Edits to a minibinder against a Bacillaceae cupin domain-containing protein

The binder covers a largely hydrophobic stretch of β-strands, with its flanking loops, on a cupin domain-containing protein from Bacillaceae. The first strand of the 68-residue binder pairs with a target strand, two further strands lie against the neighboring surface, and a helix meets a target loop. All structures and binding effects described here are computed, and none has been measured.

Target sequence: MKFYQFNPTQAKVIDRFSSSGVRISPFIRQEGFQQTACIHFEKEGCLGMHPATVNQLFIVVSGEGWVRVKDSEKVKVSAGIAVYWEPGEEHESGSEESMEVIVLEGANIDPSTFMAEIEVK

Starting binder sequence: SEEEKLIKIAKEFYEEFKDEGSFAFLLWSENGKVAVVTQTSDGTARLSLFDRNKPGTSKTYLLAKAKR

Folding the sequences together gives this model.
């Protein structure tokens, strides 16, 4: 399990399309996205332990929660953090109050090409 | 509104890249609104709108359906 940052303060300013006050980060162009989802974690919501079937990127857009892999403790995550799982990694996620997440799944997903890896305790 | 402006920008970016296979991007506005566009390899595309000041109020719209 690896962690990445896509903080809006590091985002590129957009001046196209008559825009102002808008930034873009990340912008991901990788072939083979097989599935995408938006997950809404309610208060004390939990998506139970299961293996990743392909490379999976778990992008926290709003709120905060936790993730863990099998036999490990929960790691706190919040908006601006993306979590990466490789095929076969058993993982679990949830929130105490609420969290909103975009999930990208695809065999060619490699976050190191578009986000900075970070350490989260 | 700022939300309407963000939606317009997201759709214009989507139109530029819709024929280039799979992609995703996030647009951040100054007041905590976020627009996310995702497209899978089969062409299914969605726009999700978030407000970081109001967790749990996100909405998702279909931009394009997958070919069968």
């Amino acid at each position: 399990m690896k962690f990445y940052q896509f903080n809006p303060t590091q985002a590129k300013v957009i001046d196209r399309f008559s825009s102002s006050g808008v930034r873009i980060s990340p912008f991901i162009r990788q072939e083979g996205f097989q599935q995408t989802a938006c997950i809404h974690f309610e208060k004390e919501g939990c998506l139970g332990m299961h293996p990743a079937t392909v490379n999976q990127l778990f992008i926290v857009v709003s709120g905060e929660g936790w993730v863990r892999v099998k036999d490990s403790e929960k790691v706190k995550v919040s908006a601006g953090i993306a979590v990466y799982w490789e095929p076969g990694e058993e993982h679990e996620s949830g929130s105490e109050e609420s969290m909103e997440v975009i999930v990208l799944e695809g065999a060619n997903i490699d976050p190191s090409t578009f986000m900075a890896e970070i350490e989260v305790k | 509104s700022e939300e309407e402006k963000l939606i317009k920008i997201a759709k214009e970016f989507y139109e530029e890249f819709k024929d280039e296979g799979s992609f995703a991007f996030l647009l951040w506005s100054e007041n905590g609104k976020v627009a996310v566009v995702t497209q899978t390899s089969d062409g299914t595309a969605r726009l999700s709108l978030f407000d970081r000041n109001k967790p749990g109020t996100s909405k998702t719209y279909l931009l394009a359906k997958a070919k069968r």

Each design is made from, and compared with, the parent sequence, meaning the best binder so far.

Design 1. The edit p.Phe50Lys, in strand 3, is computed to be unfavorable. The phenylalanine rests against target Cys38, Val61, Glu100 and Ile102. Lysine forms a salt bridge with Glu100 but loses Cys38, which suggests that a charge pair does not replace aromatic packing on this mostly nonpolar patch.

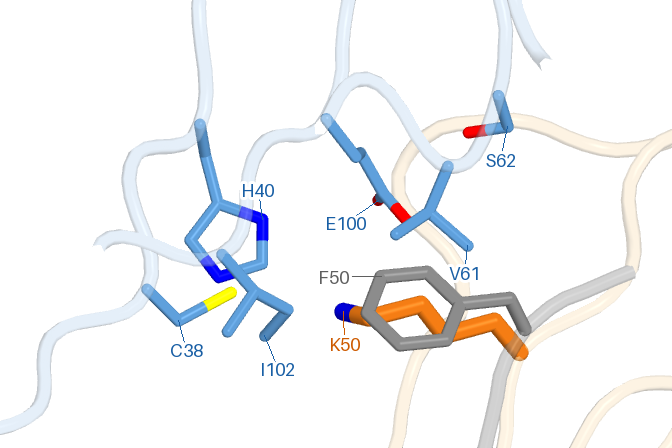
The p.Phe50Lys site, with the old side chain gray, the new one orange, and target residues including Cys38, Val61, Glu100 and Ile102 blue. In every panel, a dashed line is a polar contact in that particular model; the description keeps to bonds found in a majority of the models.

Design 2. With p.Phe13Leu/p.Trp28His, the modelled interface improves, and this becomes the parent sequence. In the helix, leucine keeps target Phe17 but gives up Ile14. In strand 1, tryptophan lies against target Phe6 and Pro8, whereas histidine meets Asn7, Pro8 and Arg23 and still hydrogen-bonds to Ser25. The smaller ring may suit this partly polar site, although neither edit is tested alone.

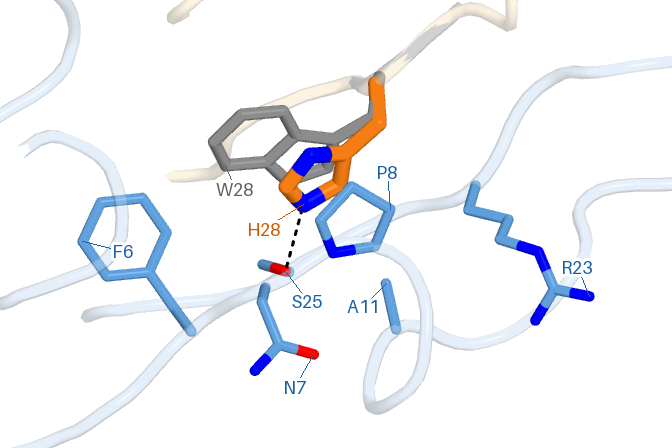
The p.Trp28His site, with target Phe6, Asn7, Pro8, Arg23 and Ser25.

Design 3. The pair p.Phe17Met/p.Phe25Pro ranks worse. Binder position 17, in the helix, trades target Arg29 for Phe27. Proline in strand 1 keeps target Ile24 and adds Phe27, but adjacent binder Ala24 loses a backbone hydrogen bond to that phenylalanine. Proline may disturb strand pairing, though the methionine could also contribute.

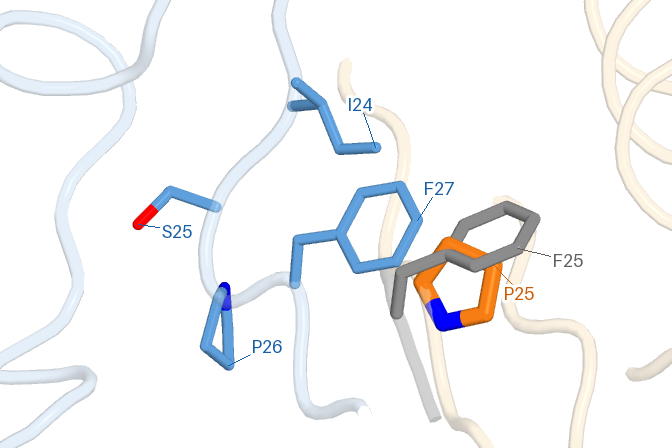
The p.Phe25Pro site, with target Ile24, Ser25, Pro26 and Phe27.

Design 4. The combination p.Ile9Gln/p.Phe50Asn underperforms in silico. Glutamine preserves the helix position's contact with target Val22. Asparagine hydrogen-bonds to target Glu100 and keeps Val61, but loses Cys38 and Ile102. As in design 1, lost nonpolar packing is a plausible cost, although the two edits are not separated.

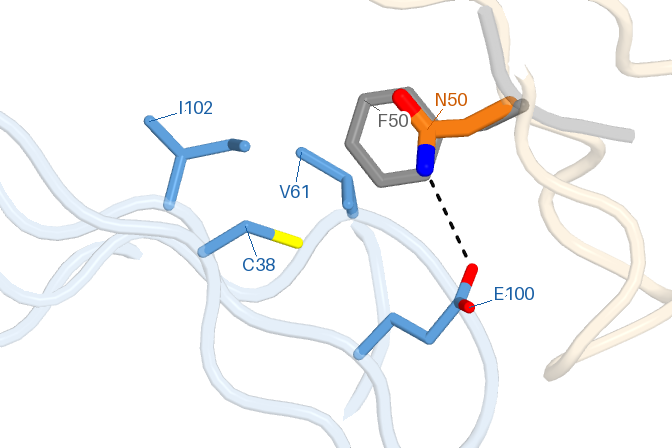
The p.Phe50Asn site, with target Cys38, Val61, Glu100 and Ile102.

Design 5. After p.Glu12Gly/p.Leu27Met, the ranking is essentially unchanged, and the parent sequence stays. Glycine removes most of the helix position's contact with target Phe17. In strand 1, methionine covers target Val22 and Ile24 as leucine does, consistent with a conservative hydrophobic exchange.

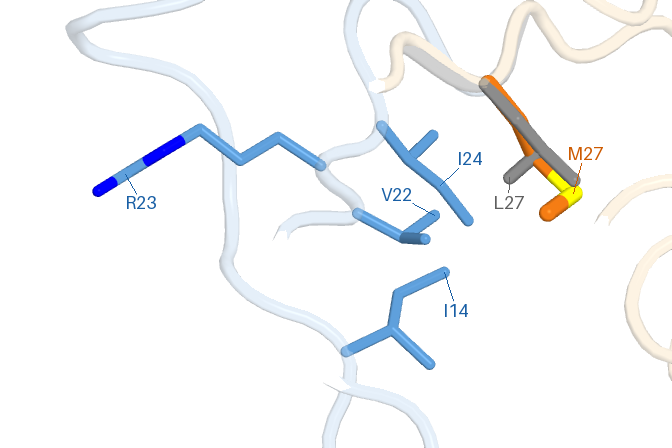
The p.Leu27Met site, with target Ile14, Val22, Arg23 and Ile24.

Design 6. The pair p.Leu13Glu/p.Glu30Gln ranks far worse. In the parent sequence, Leu13 touches target Phe17 and loop residue Glu30 touches target Gly21. The variant cannot be placed reliably, so its contacts are unknown. A charge introduced beside an aromatic ring is one possible cause.

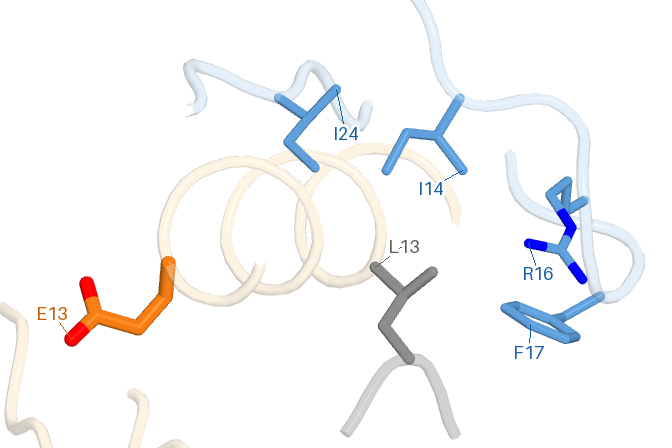
The p.Leu13Glu variant laid onto the parent's pose, with target Ile14, Arg16, Phe17 and Ile24.

Design 7. With p.Thr38Gln, in strand 2, the modelled interface deteriorates. Glutamine retains threonine's packing against target Thr36, adds a hydrogen bond to it and reaches Ile102. Elsewhere, contacts between binder His28 and target Asn7, and between binder Thr40 and target Phe33, disappear. These mixed changes do not clearly explain the result.

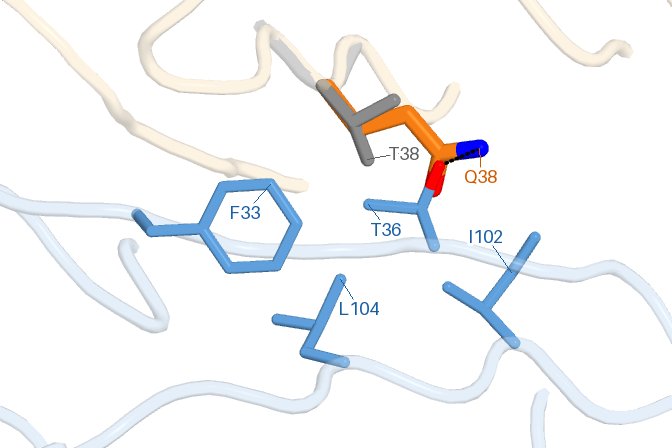
The p.Thr38Gln site, with target Phe33, Thr36, Ile102 and Leu104.

Design 8. The edit p.Phe23Tyr is computed to be neutral and is not kept. This strand 1 phenylalanine only grazes target Ile28, Arg29 and Phe33. Tyrosine settles against Arg29, without evident benefit.

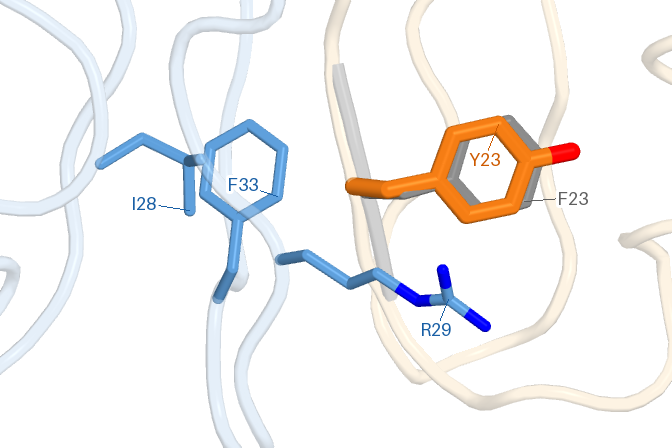
The p.Phe23Tyr site, with target Ile28, Arg29 and Phe33.

Design 9. In strand 3, p.Arg46Leu ranks about level with the parent sequence, which is retained. Both side chains scarcely reach target Thr36, so the charge probably matters little to the interface.

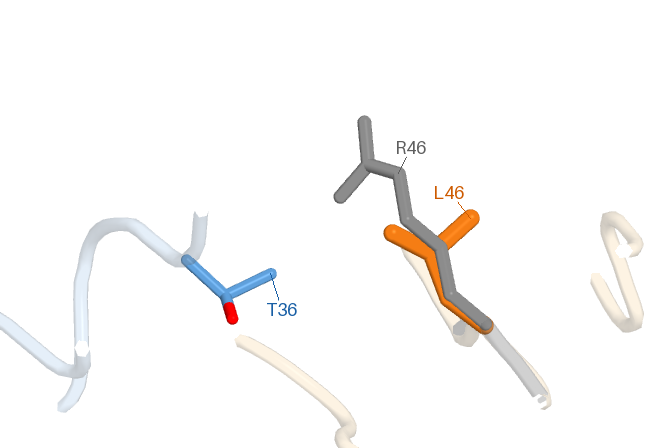
The p.Arg46Leu site, with target Thr36.

Design 10. The loop edit p.Ser41Asp outperforms the parent sequence in silico and is carried forward. Serine hydrogen-bonds to the backbone of target Phe33. Aspartate keeps that bonding, adds a bond to the Gly32 backbone and packs against both residues. Its carboxylate may anchor this target loop more fully by accepting hydrogen bonds from backbone amides.

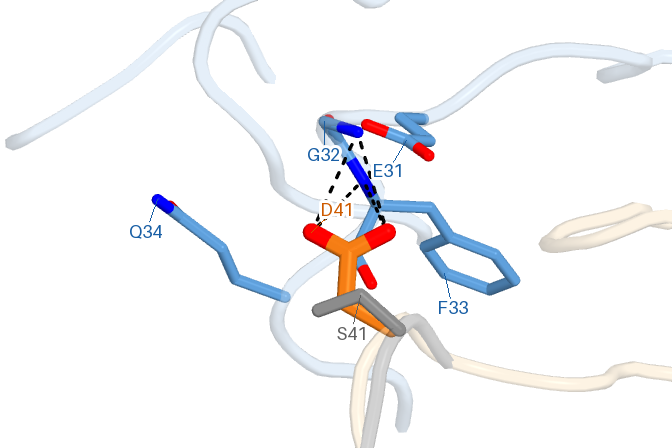
The p.Ser41Asp site, with target Glu31, Gly32, Phe33 and Gln34.

Design 11. Another loop edit, p.Glu20Pro, leaves the ranking much the same and is not adopted. The salt bridge to target Arg29 gives way to a marginal contact, suggesting that this charge pair is dispensable.

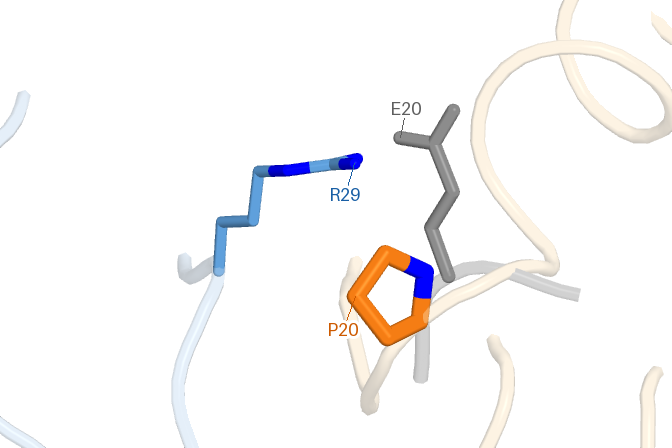
The p.Glu20Pro site, with target Arg29.

Design 12. With p.Thr40Leu, in strand 2, the modelled interface holds steady, and the parent sequence stays. Leucine keeps threonine's contacts with target Phe33, Gln34 and Gln35 and extends to Thr36. There appears to be room for more bulk, but no reward for it.

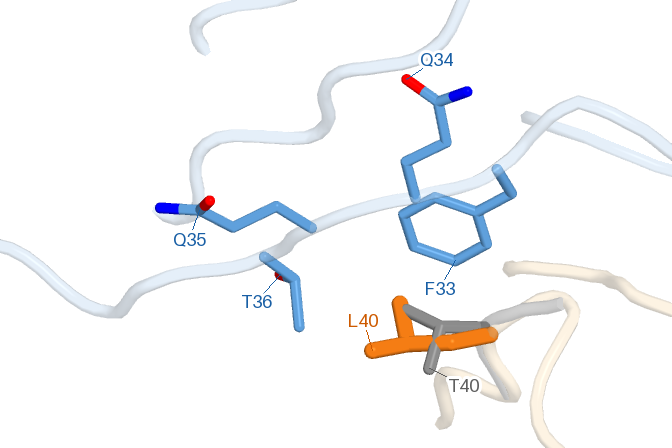
The p.Thr40Leu site, with target Phe33, Gln34, Gln35 and Thr36.

Design 13. The pair p.Leu26Ala/p.Thr40Leu is computed to be unfavorable. In strand 1, alanine keeps the backbone bond to target Ser25 and the contact with Phe27, but loses Phe6 and Val61. Binder Leu40 trades target Gln34 for Thr36. Because p.Thr40Leu alone is neutral, the shortened side chain at position 26 is the likely cause.

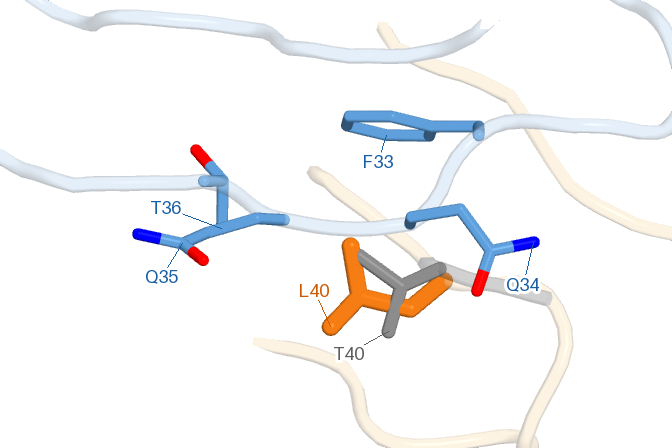
The p.Thr40Leu site in this pair, with target Phe33 through Thr36.

Design 14. The combination p.Thr40Leu/p.Ser48His underperforms severely in silico. No dependable binding arrangement emerges, so new contacts cannot be assigned. In the parent sequence, Ser48 of strand 3 only brushes target Ile102. Since the leucine is tolerated alone, histidine may be too bulky here, at least in this pairing.

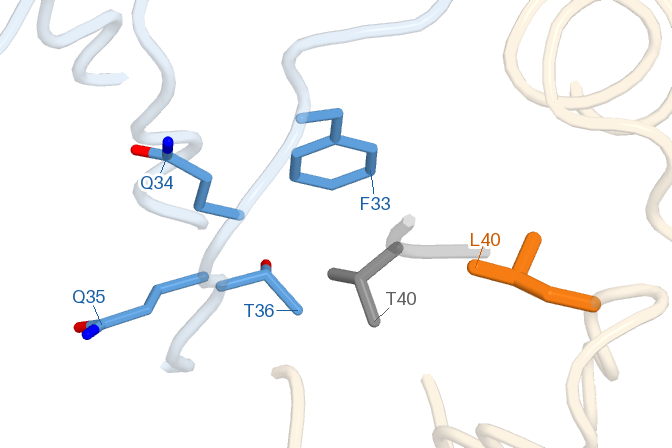
The p.Thr40Leu site, with the variant laid onto the parent's pose beside target Phe33 through Thr36.

Design 15. The edits p.Glu30Thr/p.Thr40Val make no appreciable difference to the ranking and are not kept. Threonine still touches target Gly21, and valine covers target Phe33, Gln34 and Gln35. Neither the charge at binder position 30 nor the hydroxyl at 40 seems necessary.

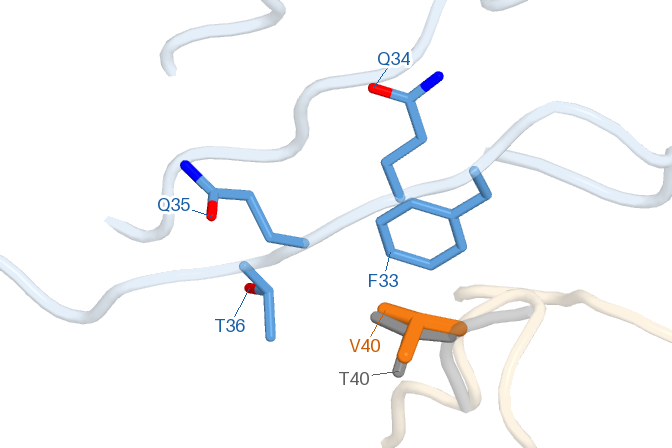
The p.Thr40Val site, with target Phe33, Gln34, Gln35 and Thr36.

Design 16. With p.Leu26Gln, the modelled interface deteriorates sharply. Glutamine maintains the backbone bond to target Ser25 and the contact with Phe27 but, like alanine, loses Phe6 and Val61. Placing a polar amide among these nonpolar residues may explain why the penalty is larger than in design 13.

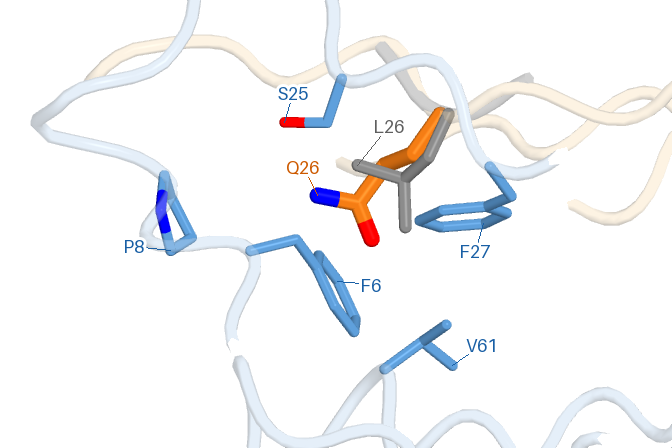
The p.Leu26Gln site, with target Phe6, Ser25, Phe27 and Val61.

Design 17. The edit p.Arg46Gln is computed to be neutral, leaving the parent sequence in place. Like arginine and leucine, glutamine hardly contacts target Thr36, as expected of a peripheral position.

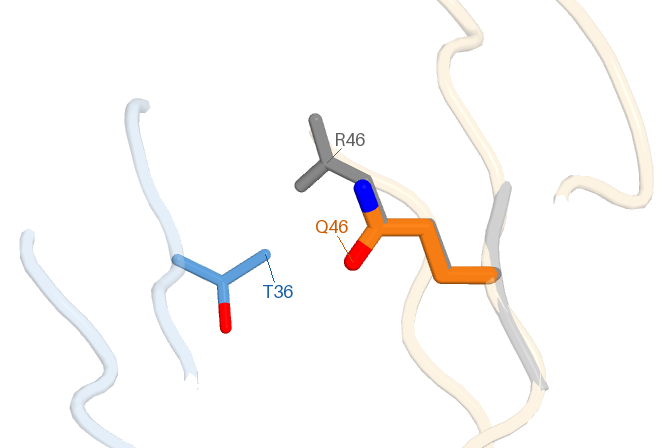
The p.Arg46Gln site, with target Thr36.

Design 18. The pair p.Leu13Glu/p.Phe25Leu ranks far worse. Glutamate loses leucine's packing against target Phe17 and only skims Ile14, Arg16 and Ile24. Binder Leu25 keeps target Ile24 and adds Pro26. The parallel with design 6 points to a charge in a mostly nonpolar site, though p.Leu13Glu is never tested alone.

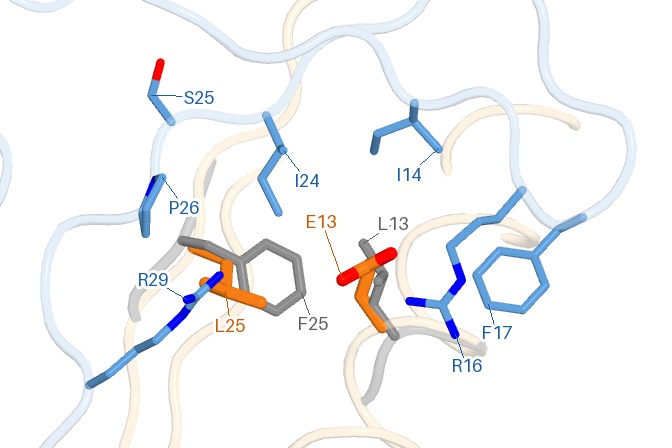
The p.Leu13Glu/p.Phe25Leu sites, with target Ile14, Arg16, Phe17, Ile24 and Pro26.

The best sequence overall is design 10, carrying p.Phe13Leu/p.Trp28His/p.Ser41Asp. It ranks better than the starting binder, and its interface is predicted with confidence.

Final binder sequence: SEEEKLIKIAKELYEEFKDEGSFAFLLHSENGKVAVVTQTDDGTARLSLFDRNKPGTSKTYLLAKAKR

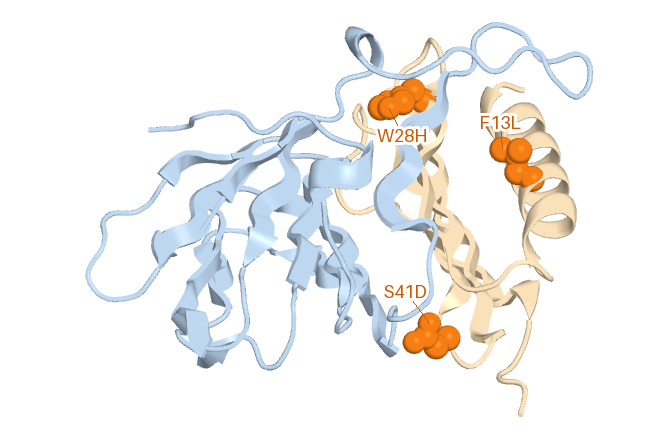
The final complex, with the target pale blue, the binder pale orange, and the side chains from p.Phe13Leu/p.Trp28His/p.Ser41Asp as orange spheres.

The predictions favor a binder whose first strand pairs with the target backbone between Arg23 and Ile28, supported by hydrophobic side chains. The clearest preferences are leucine at binder position 26, against target Phe6, Phe27 and Val61, and phenylalanine at 50, against target Cys38, Val61 and Ile102. Aspartate at binder position 41 suits the backbone of target Gly32 and Phe33, while binder Leu13 and His28 are favored as a pair.

Binder positions 12, 20, 23, 27, 30, 40 and 46 each accept at least one substitution with little computed effect. The predictions disfavor small or polar residues at 26, polar or charged ones at 50, and glutamine at 38. On the less direct evidence of paired edits, they also argue against glutamate at 13, proline at 25 and histidine at 48.